A binder for this site on FdhE, a bacterial formate dehydrogenase accessory protein, must solve a mixed chemical problem. An exposed strand offers backbone hydrogen bonds, a helical patch presents nonpolar side chains, and acidic and basic groups lie close together around them. Structures and binding outcomes throughout are predictions, with no measured affinities behind them.

Target sequence: MVAKSDWTEGYCPICGKEPKIGEIRKDEEGKRYLFCHQCGFKWYFYRIKCPFCGNDEQQSLAYFEVEGEERYRVDVCNKCWRYIKTVELPKSSEEPNMDVEDIATLHLDMIAYDEGYN

Starting minibinder: QQQKKKKKKGGQHYIKIPKSELTELVRNLLSAFQQGNPLQVLMEMEKLEKAFRKYPHLIEDFRERFRNLLRRLLRKQ

This is the structural model for those sequences.
């Protein structure tokens, strides 16, 4: 699979599916990698950019988290009203099972929907 | 729109939301799944399914994502 410089889109380079969850790797100076539910592939995507519409205006990009669950956050785009969940991985952490992380945060999907995001 | 409180964390606006009963429902399901207790998993799934009835688009997404979890888990287990 090609490096991030060859693929700059938010959808999966293997199967074209849109991501529902991604991770921030503190071991890699906070780079964001998105996760494909279909095939399990991970790819780099710039953090200050909406993976769905390409919006990179910081004022219209936000996130929220539930008190006491700072491992997870919900990144939202106030231009296209889409959201993506993000797992913040500490330094020296084991690689997460992103399918498990997705199930562990279904309540964030519900909260995002209640706040008007898809 | 959600009211926002600006903080320095990666250059994005930041909002913190308090815990909710939905958080507890999902945590109970995950705990039952990790314990390998099939009856408890079914009980917690039923509770979560009731909450999903208010979120029809999430039900479809959840079924697909849960199927993928099971497929990968069975491959390992």
């Amino acid at each position: 699979m090609v490096a991030k410089s060859d693929w700059t889109e938010g959808y999966c380079p293997i199967c074209g599916k849109e991501p529902k969850i991604g991770e921030i790797r503190k071991d890699e100076e906070g780079k964001r990698y998105l996760f494909c539910h279909q095939c399990g592939f991970k790819w780099y995507f710039y953090r200050i950019k909406c993976p769905f519409c390409g919006n990179d205006e910081q004022q219209s990009l936000a996130y929220f988290e539930v008190e006491g669950e700072e491992r997870y956050r919900v990144d939202v785009c106030n231009k296209c009203w889409r959201y993506i969940k993000t797992v913040e991985l500490p330094k020296s952490s084991e690689e997460p099972n992103m399918d498990v992380e997705d199930i562990a945060t279904l309540h964030l999907d519900m909260i995002a929907y209640d706040e008007g995001y898809n | 729109q959600q009211q926002k409180k600006k903080k320095k964390k990666g250059g994005q606006h930041y909002i913190k939301i308090p815990k909710s009963e939905l958080t507890e429902l999902v945590r109970n399901l995950l705990s039952a799944f990790q314990q390998g207790n099939p009856l408890q998993v079914l009980m917690e799934m039923e509770k979560l399914e009731k909450a999903f009835r208010k979120y029809p688009h999430l039900i479809e997404d959840f079924r697909e994502r849960f199927r993928n979890l099971l497929r990968r888990l069975l491959r390992k287990q």

The binder meets the site with a short strand and three helices. Each step changes the parent sequence, meaning the best binder so far, and is judged against it.

## Step 1: Positions 10 and 61

Gly10 to Met alters a loop residue that grazes target Gln58, while Asp61 to Gln replaces a third-helix acid paired with target Lys20. The interface is plausibly as stable as before, and the parent sequence stays. Both new residues touch those partners only lightly, so this salt bridge appears dispensable.

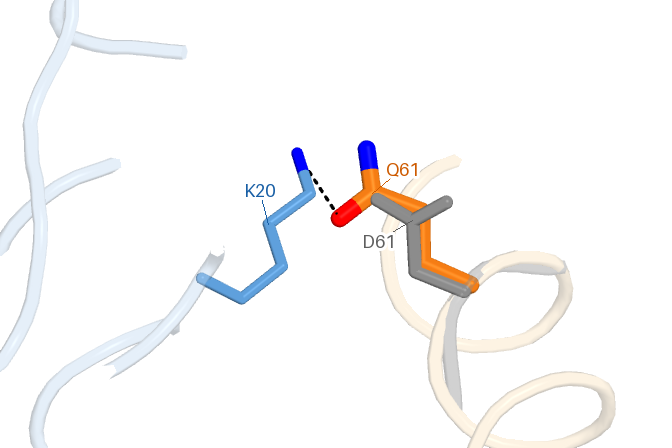
Asp61 to Gln beside target Lys20, with the old side chain gray, the new one orange and the target blue. In every panel, a dashed line is a polar contact in that particular model; the discussion ignores those that don't recur across predictions.

## Step 2: Position 65

Arg65 to Gln replaces a third-helix residue that forms salt bridges with target Asp102 and Asp109, rests against His37 and lies near the like charges of Lys20 and Lys85. Binding is presumably reduced, and the change is dropped. Glutamine hydrogen-bonds to Asp102 but forms no salt bridges, which probably costs more than the relief from repulsion returns.

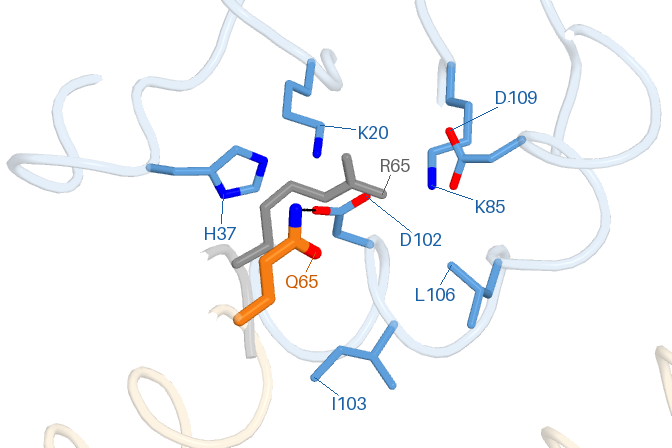
Arg65 to Gln near target Lys20, Asp102 and Asp109.

## Step 3: Positions 12 and 22

Gln12 to Met alters a loop residue that touches target Ile48 and Tyr63 and hydrogen-bonds to Arg73. Leu22 to Phe enlarges a first-helix contact with target His107 and Met110. Predicted binding remains comparable, so neither is kept. Phenylalanine retains both partners, while methionine lies along target Leu61, Ala62 and Tyr63, perhaps offsetting the lost hydrogen bond.

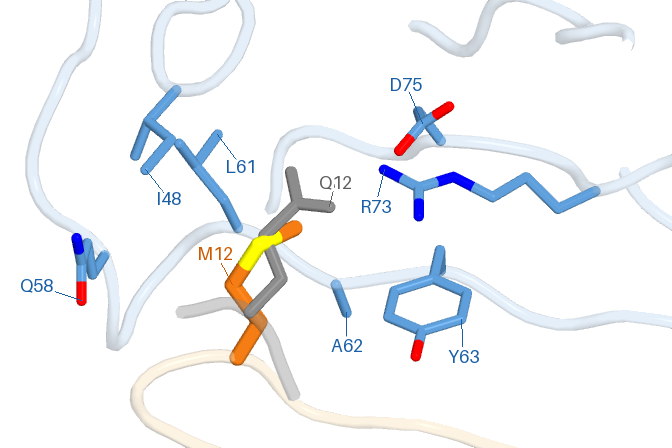
Gln12 to Met near target Leu61, Tyr63 and Arg73.

## Step 4: Position 22

Leu22 to Phe now comes alone, at the same contact with target His107 and Met110. Computationally, this binder performs like the parent sequence, which stays. The ring touches only Met110, and its extra bulk brings no evident benefit.

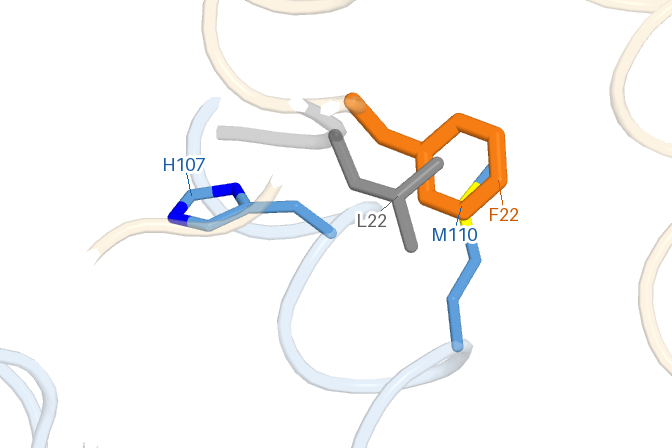
Leu22 to Phe beside target His107 and Met110.

## Step 5: Position 15

Ile15 to Arg alters a strand residue that lies against target Phe64 and shares backbone hydrogen bonds with Tyr63 and Glu65. In silico, the change should raise affinity, and it enters the parent sequence. Arginine preserves those contacts and adds a salt bridge to target Glu115, the likely source of the gain. Its long aliphatic stem can cover a ring while its charged tip reaches farther.

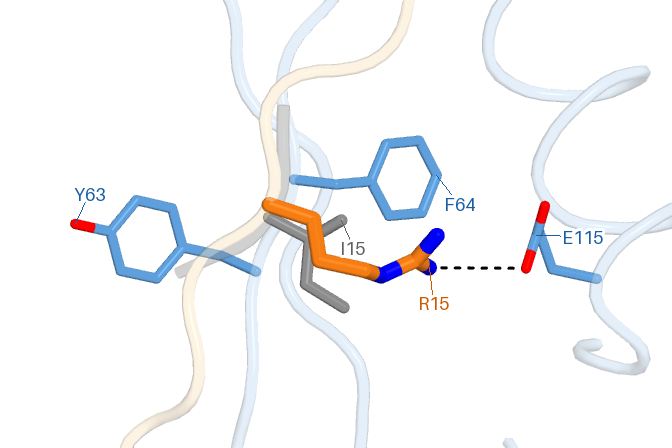
Ile15 to Arg with target Tyr63, Phe64 and Glu115.

## Step 6: Position 22

Leu22 to His puts a polar ring where leucine meets target His107 and Met110. Predicted binding is flat, and leucine stays. Histidine, like phenylalanine, keeps the Met110 contact, suggesting a permissive position.

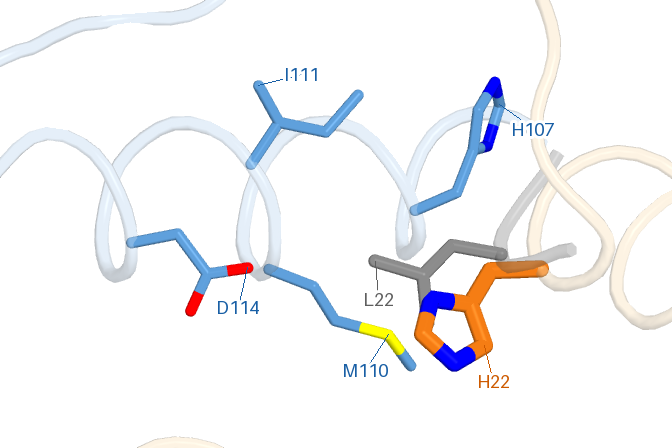
Leu22 to His near target His107 and Met110.

## Step 7: Positions 18 and 65

Pro18 to Ile alters a loop residue skimming target Val66 and Glu67, and Arg65 to Gln again removes the partner of target Asp102 and Asp109. The interface is plausibly far less stable, and both are discarded. No reliable binding arrangement emerges, so contacts cannot explain the result. The glutamine is already unfavorable alone, and losing proline's rigidity may compound it.

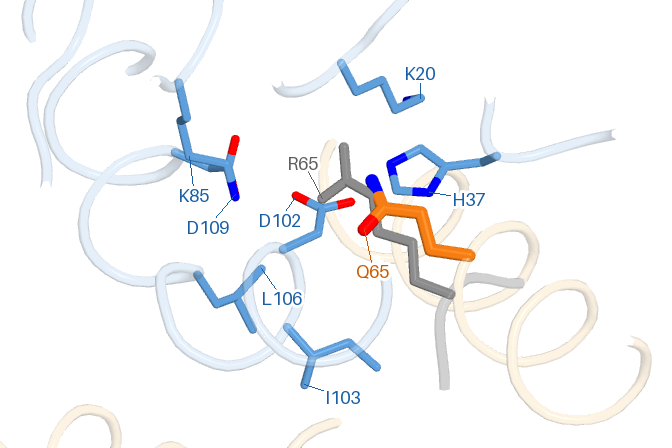
Arg65 to Gln with target Lys20, Asp102 and Asp109.

## Step 8: Positions 14 and 23

Tyr14 to Asp replaces a strand residue that contacts target Tyr63 and hydrogen-bonds to Glu65. Thr23 to Lys replaces a first-helix contact with target His107. Binding is presumably maintained, and the parent sequence stands. Neither new residue holds a steady contact, and the binder shifts. Its Lys7 now pairs with target Glu65 and Glu70, possibly compensating.

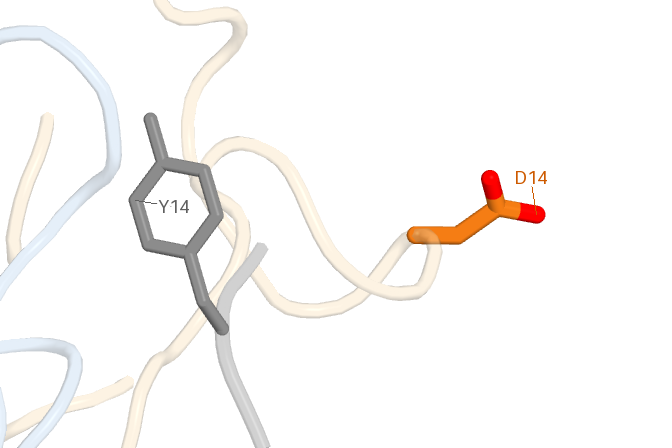
Tyr14 to Asp, with the old binder overlaid on the new pose and no target residue near enough to draw.

## Step 9: Position 14

Tyr14 to His puts a smaller ring at the contact with target Tyr63 and Glu65. Modelled binding remains comparable, and tyrosine stays. Histidine touches only Tyr63, so the hydrogen bond to Glu65 seems to contribute little.

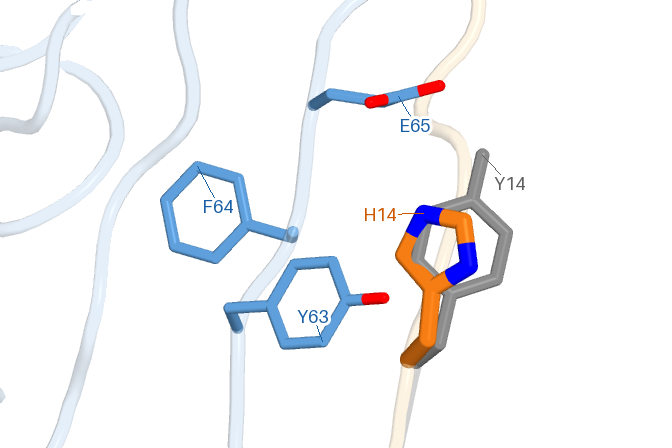
Tyr14 to His beside target Tyr63 and Glu65.

## Step 10: Positions 26 and 69

Val26 to Gly removes a first-helix side chain resting on target Ala104 and His107. Leu69 to Met alters a third-helix residue that only brushes target Ile103. Computationally, this binder compares far more favorably than the parent sequence, and both changes are carried forward.

Met69 lies against target Asp99, while Gly26 makes only glancing contacts. Binder Arg27 gains a hydrogen bond to the backbone of target Ala104, and binder Leu30 reaches target Ile103. Removing valine may let the helix settle closer, and flexible methionine may fit better, but neither change is tested alone.

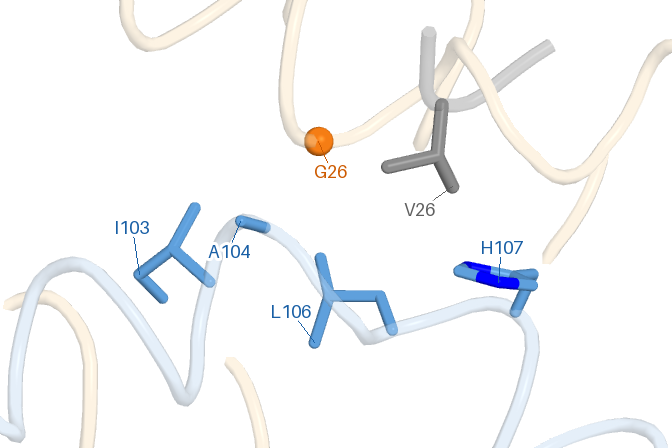
Val26 to Gly facing target Ile103, Ala104, Leu106 and His107.

## Step 11: Position 48

Leu48 to Tyr enlarges a second-helix residue that meets target Leu106. In silico, this should lower affinity, and it is set aside. Tyrosine still reaches Leu106, but binder Arg27 loses target Ala104 and binder Thr23 loses target His107. The bulkier ring probably displaces the first helix.

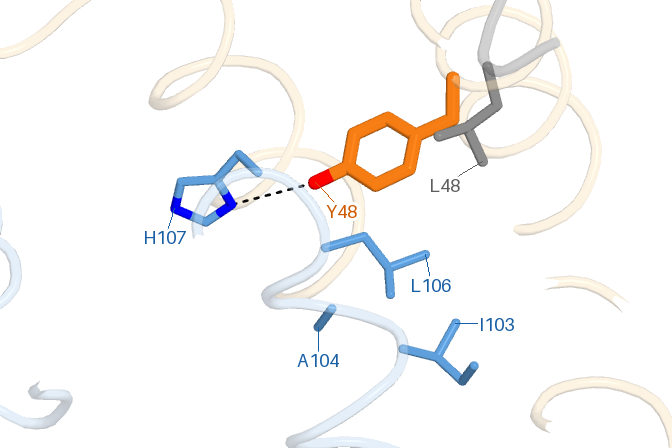
Leu48 to Tyr near target Ala104, Leu106 and His107.

## Step 12: Position 8

Lys8 to Pro alters a loop residue with no lasting target contact. Predicted binding is flat, and lysine stays. Proline is equally detached, consistent with a position outside the interface.

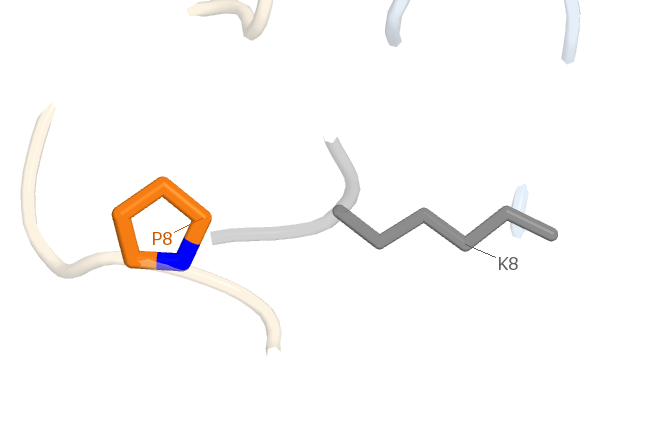
Lys8 to Pro, with the old binder overlaid on the new pose and no target residue within drawing range.

## Step 13: Positions 19 and 55

Lys19 to Ile alters a loop contact with target Val66. Tyr55 to Met replaces a loop residue that covers target Met110 and Tyr113 and hydrogen-bonds to Asp114. The interface is plausibly less stable, and neither is retained. Isoleucine keeps Val66, and methionine keeps Met110 and Tyr113 but loses Asp114. The missing hydroxyl is a reasonable suspect, although the changes are not separated.

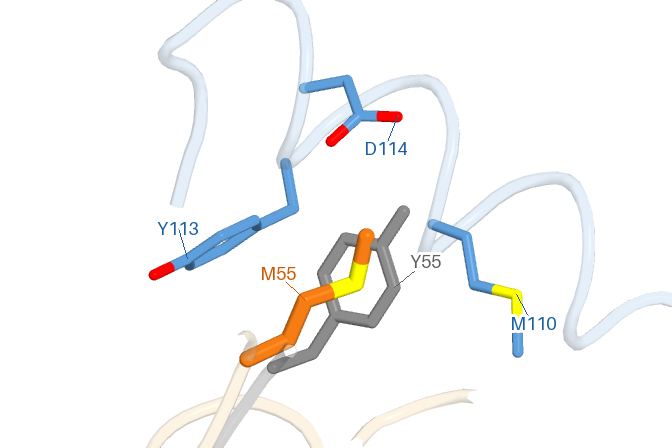
Tyr55 to Met with target Met110, Tyr113 and Asp114.

## Step 14: Positions 1 and 11

Gln1 to Asn shortens the unengaged first residue, and Gly11 to Tyr adds a ring where the loop skims target Gln58 and Gln59. Binding is presumably maintained, leaving the parent sequence in place. Asparagine stays free and tyrosine scarcely engages either glutamine, so the added surface apparently goes unused.

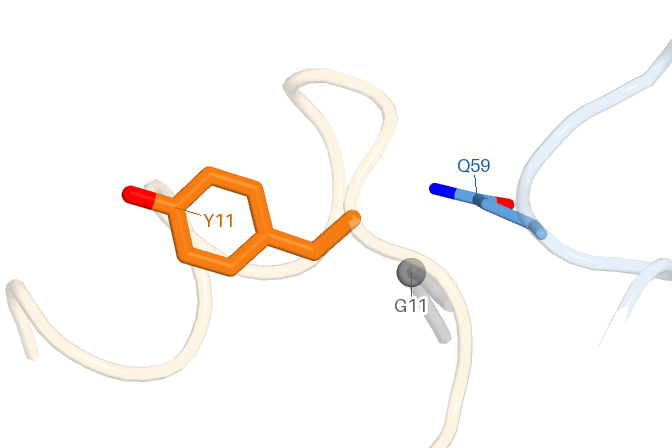
Gly11 to Tyr near target Gln59.

## Step 15: Position 68

Asn68 to Lys replaces a third-helix residue that rests on target His37 and hydrogen-bonds to its backbone. Predicted binding deteriorates, so asparagine stays. Lysine touches target Gln38 instead, and binder Glu64 loses target Lys17 and His37. The short amide seems better matched to this loop.

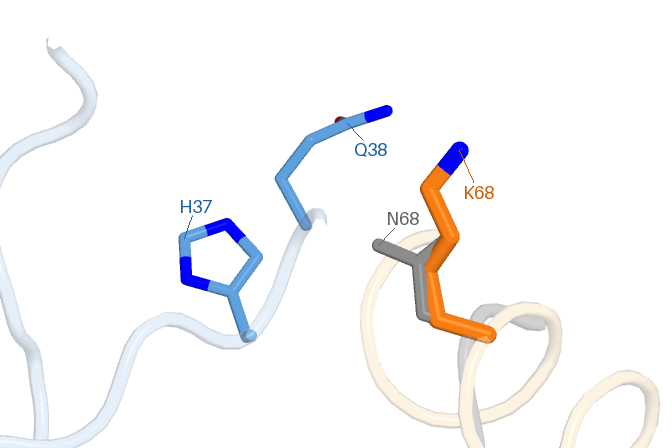
Asn68 to Lys beside target His37 and Gln38.

## Step 16: Positions 30 and 65

Leu30 to Phe enlarges a first-helix contact with target Val100, Ile103 and Ala104. Arg65 to Glu reverses the charge facing target Asp102 and Asp109. Computationally, this binder compares very unfavorably with the parent sequence, and both are discarded. Phenylalanine retains only Val100. Glutamate pairs with target Lys20 but sits near Asp99 and Asp102. Repulsion and poorer packing may both contribute.

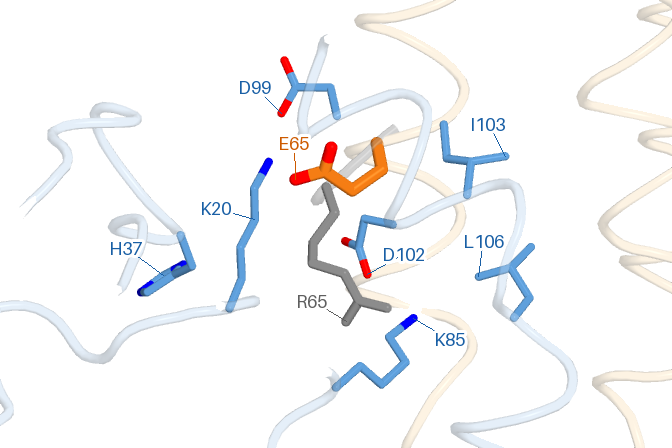
Arg65 to Glu among target Lys20, Asp99 and Asp102.

## Step 17: Position 72

Arg72 to Asp replaces a third-helix residue that pairs with target Asp99, touches Gly40 and hydrogen-bonds to the backbone of His37 and Gln38. In silico, the change should lower affinity, and arginine stays. Aspartate loses these contacts and places a like charge near Asp99, which probably explains the decline.

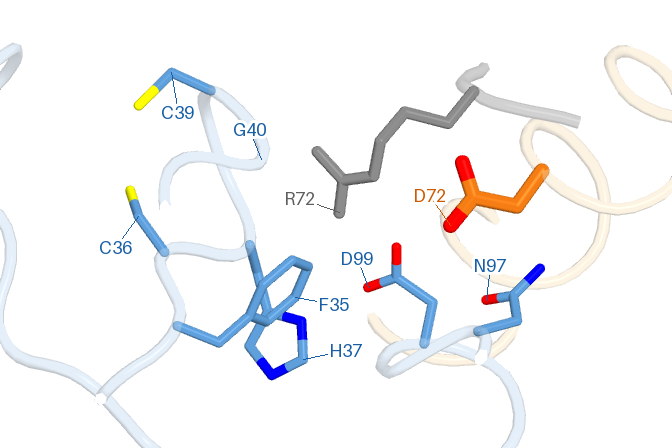
Arg72 to Asp near target His37, Gly40 and Asp99.

## What the target asks of a binder

The best design comes from step 10. It carries Ile15 to Arg, Val26 to Gly and Leu69 to Met, and is predicted to bind far better than the starting binder.

Final sequence: QQQKKKKKKGGQHYRKIPKSELTELGRNLLSAFQQGNPLQVLMEMEKLEKAFRKYPHLIEDFRERFRNMLRRLLRKQ

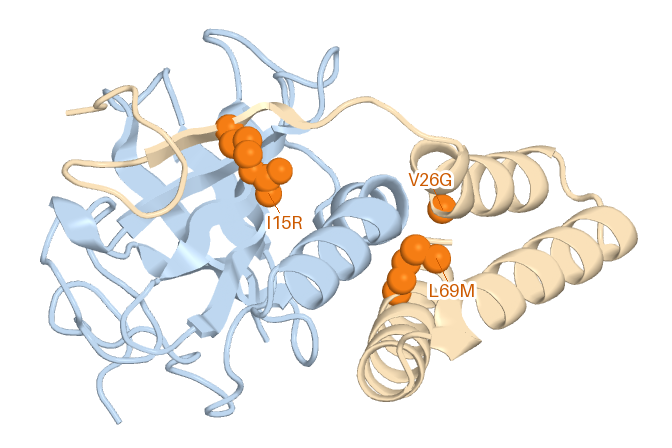
The final complex, with the target pale blue, the binder pale orange and the changed side chains as orange spheres.

The predictions favor a binder strand, His13 to Ile17, whose backbone pairs with target Tyr63, Glu65 and Glu67, with arginine at position 15 reaching target Glu115. The target's nonpolar patch of Ile103, Ala104, Leu106 and Met110 is covered by binder Leu30, Leu48, Phe52, Leu58 and Phe62. Glycine at 26 and methionine at 69 are favored as a pair, and Tyr55 supplies a ring and a hydroxyl beside target Asp114.

Along the third helix, the models prefer arginines at 65 and 72 facing target Asp102, Asp109 and Asp99, and asparagine at 68 for the backbone of target His37. Binder positions 14 and 22 and the amino-terminal loop tolerate the changes tried. The predictions argue against neutralizing Arg65, placing acids opposite the target's aspartates, putting lysine at 68, and crowding the nonpolar patch with a ring at 48 or possibly 30.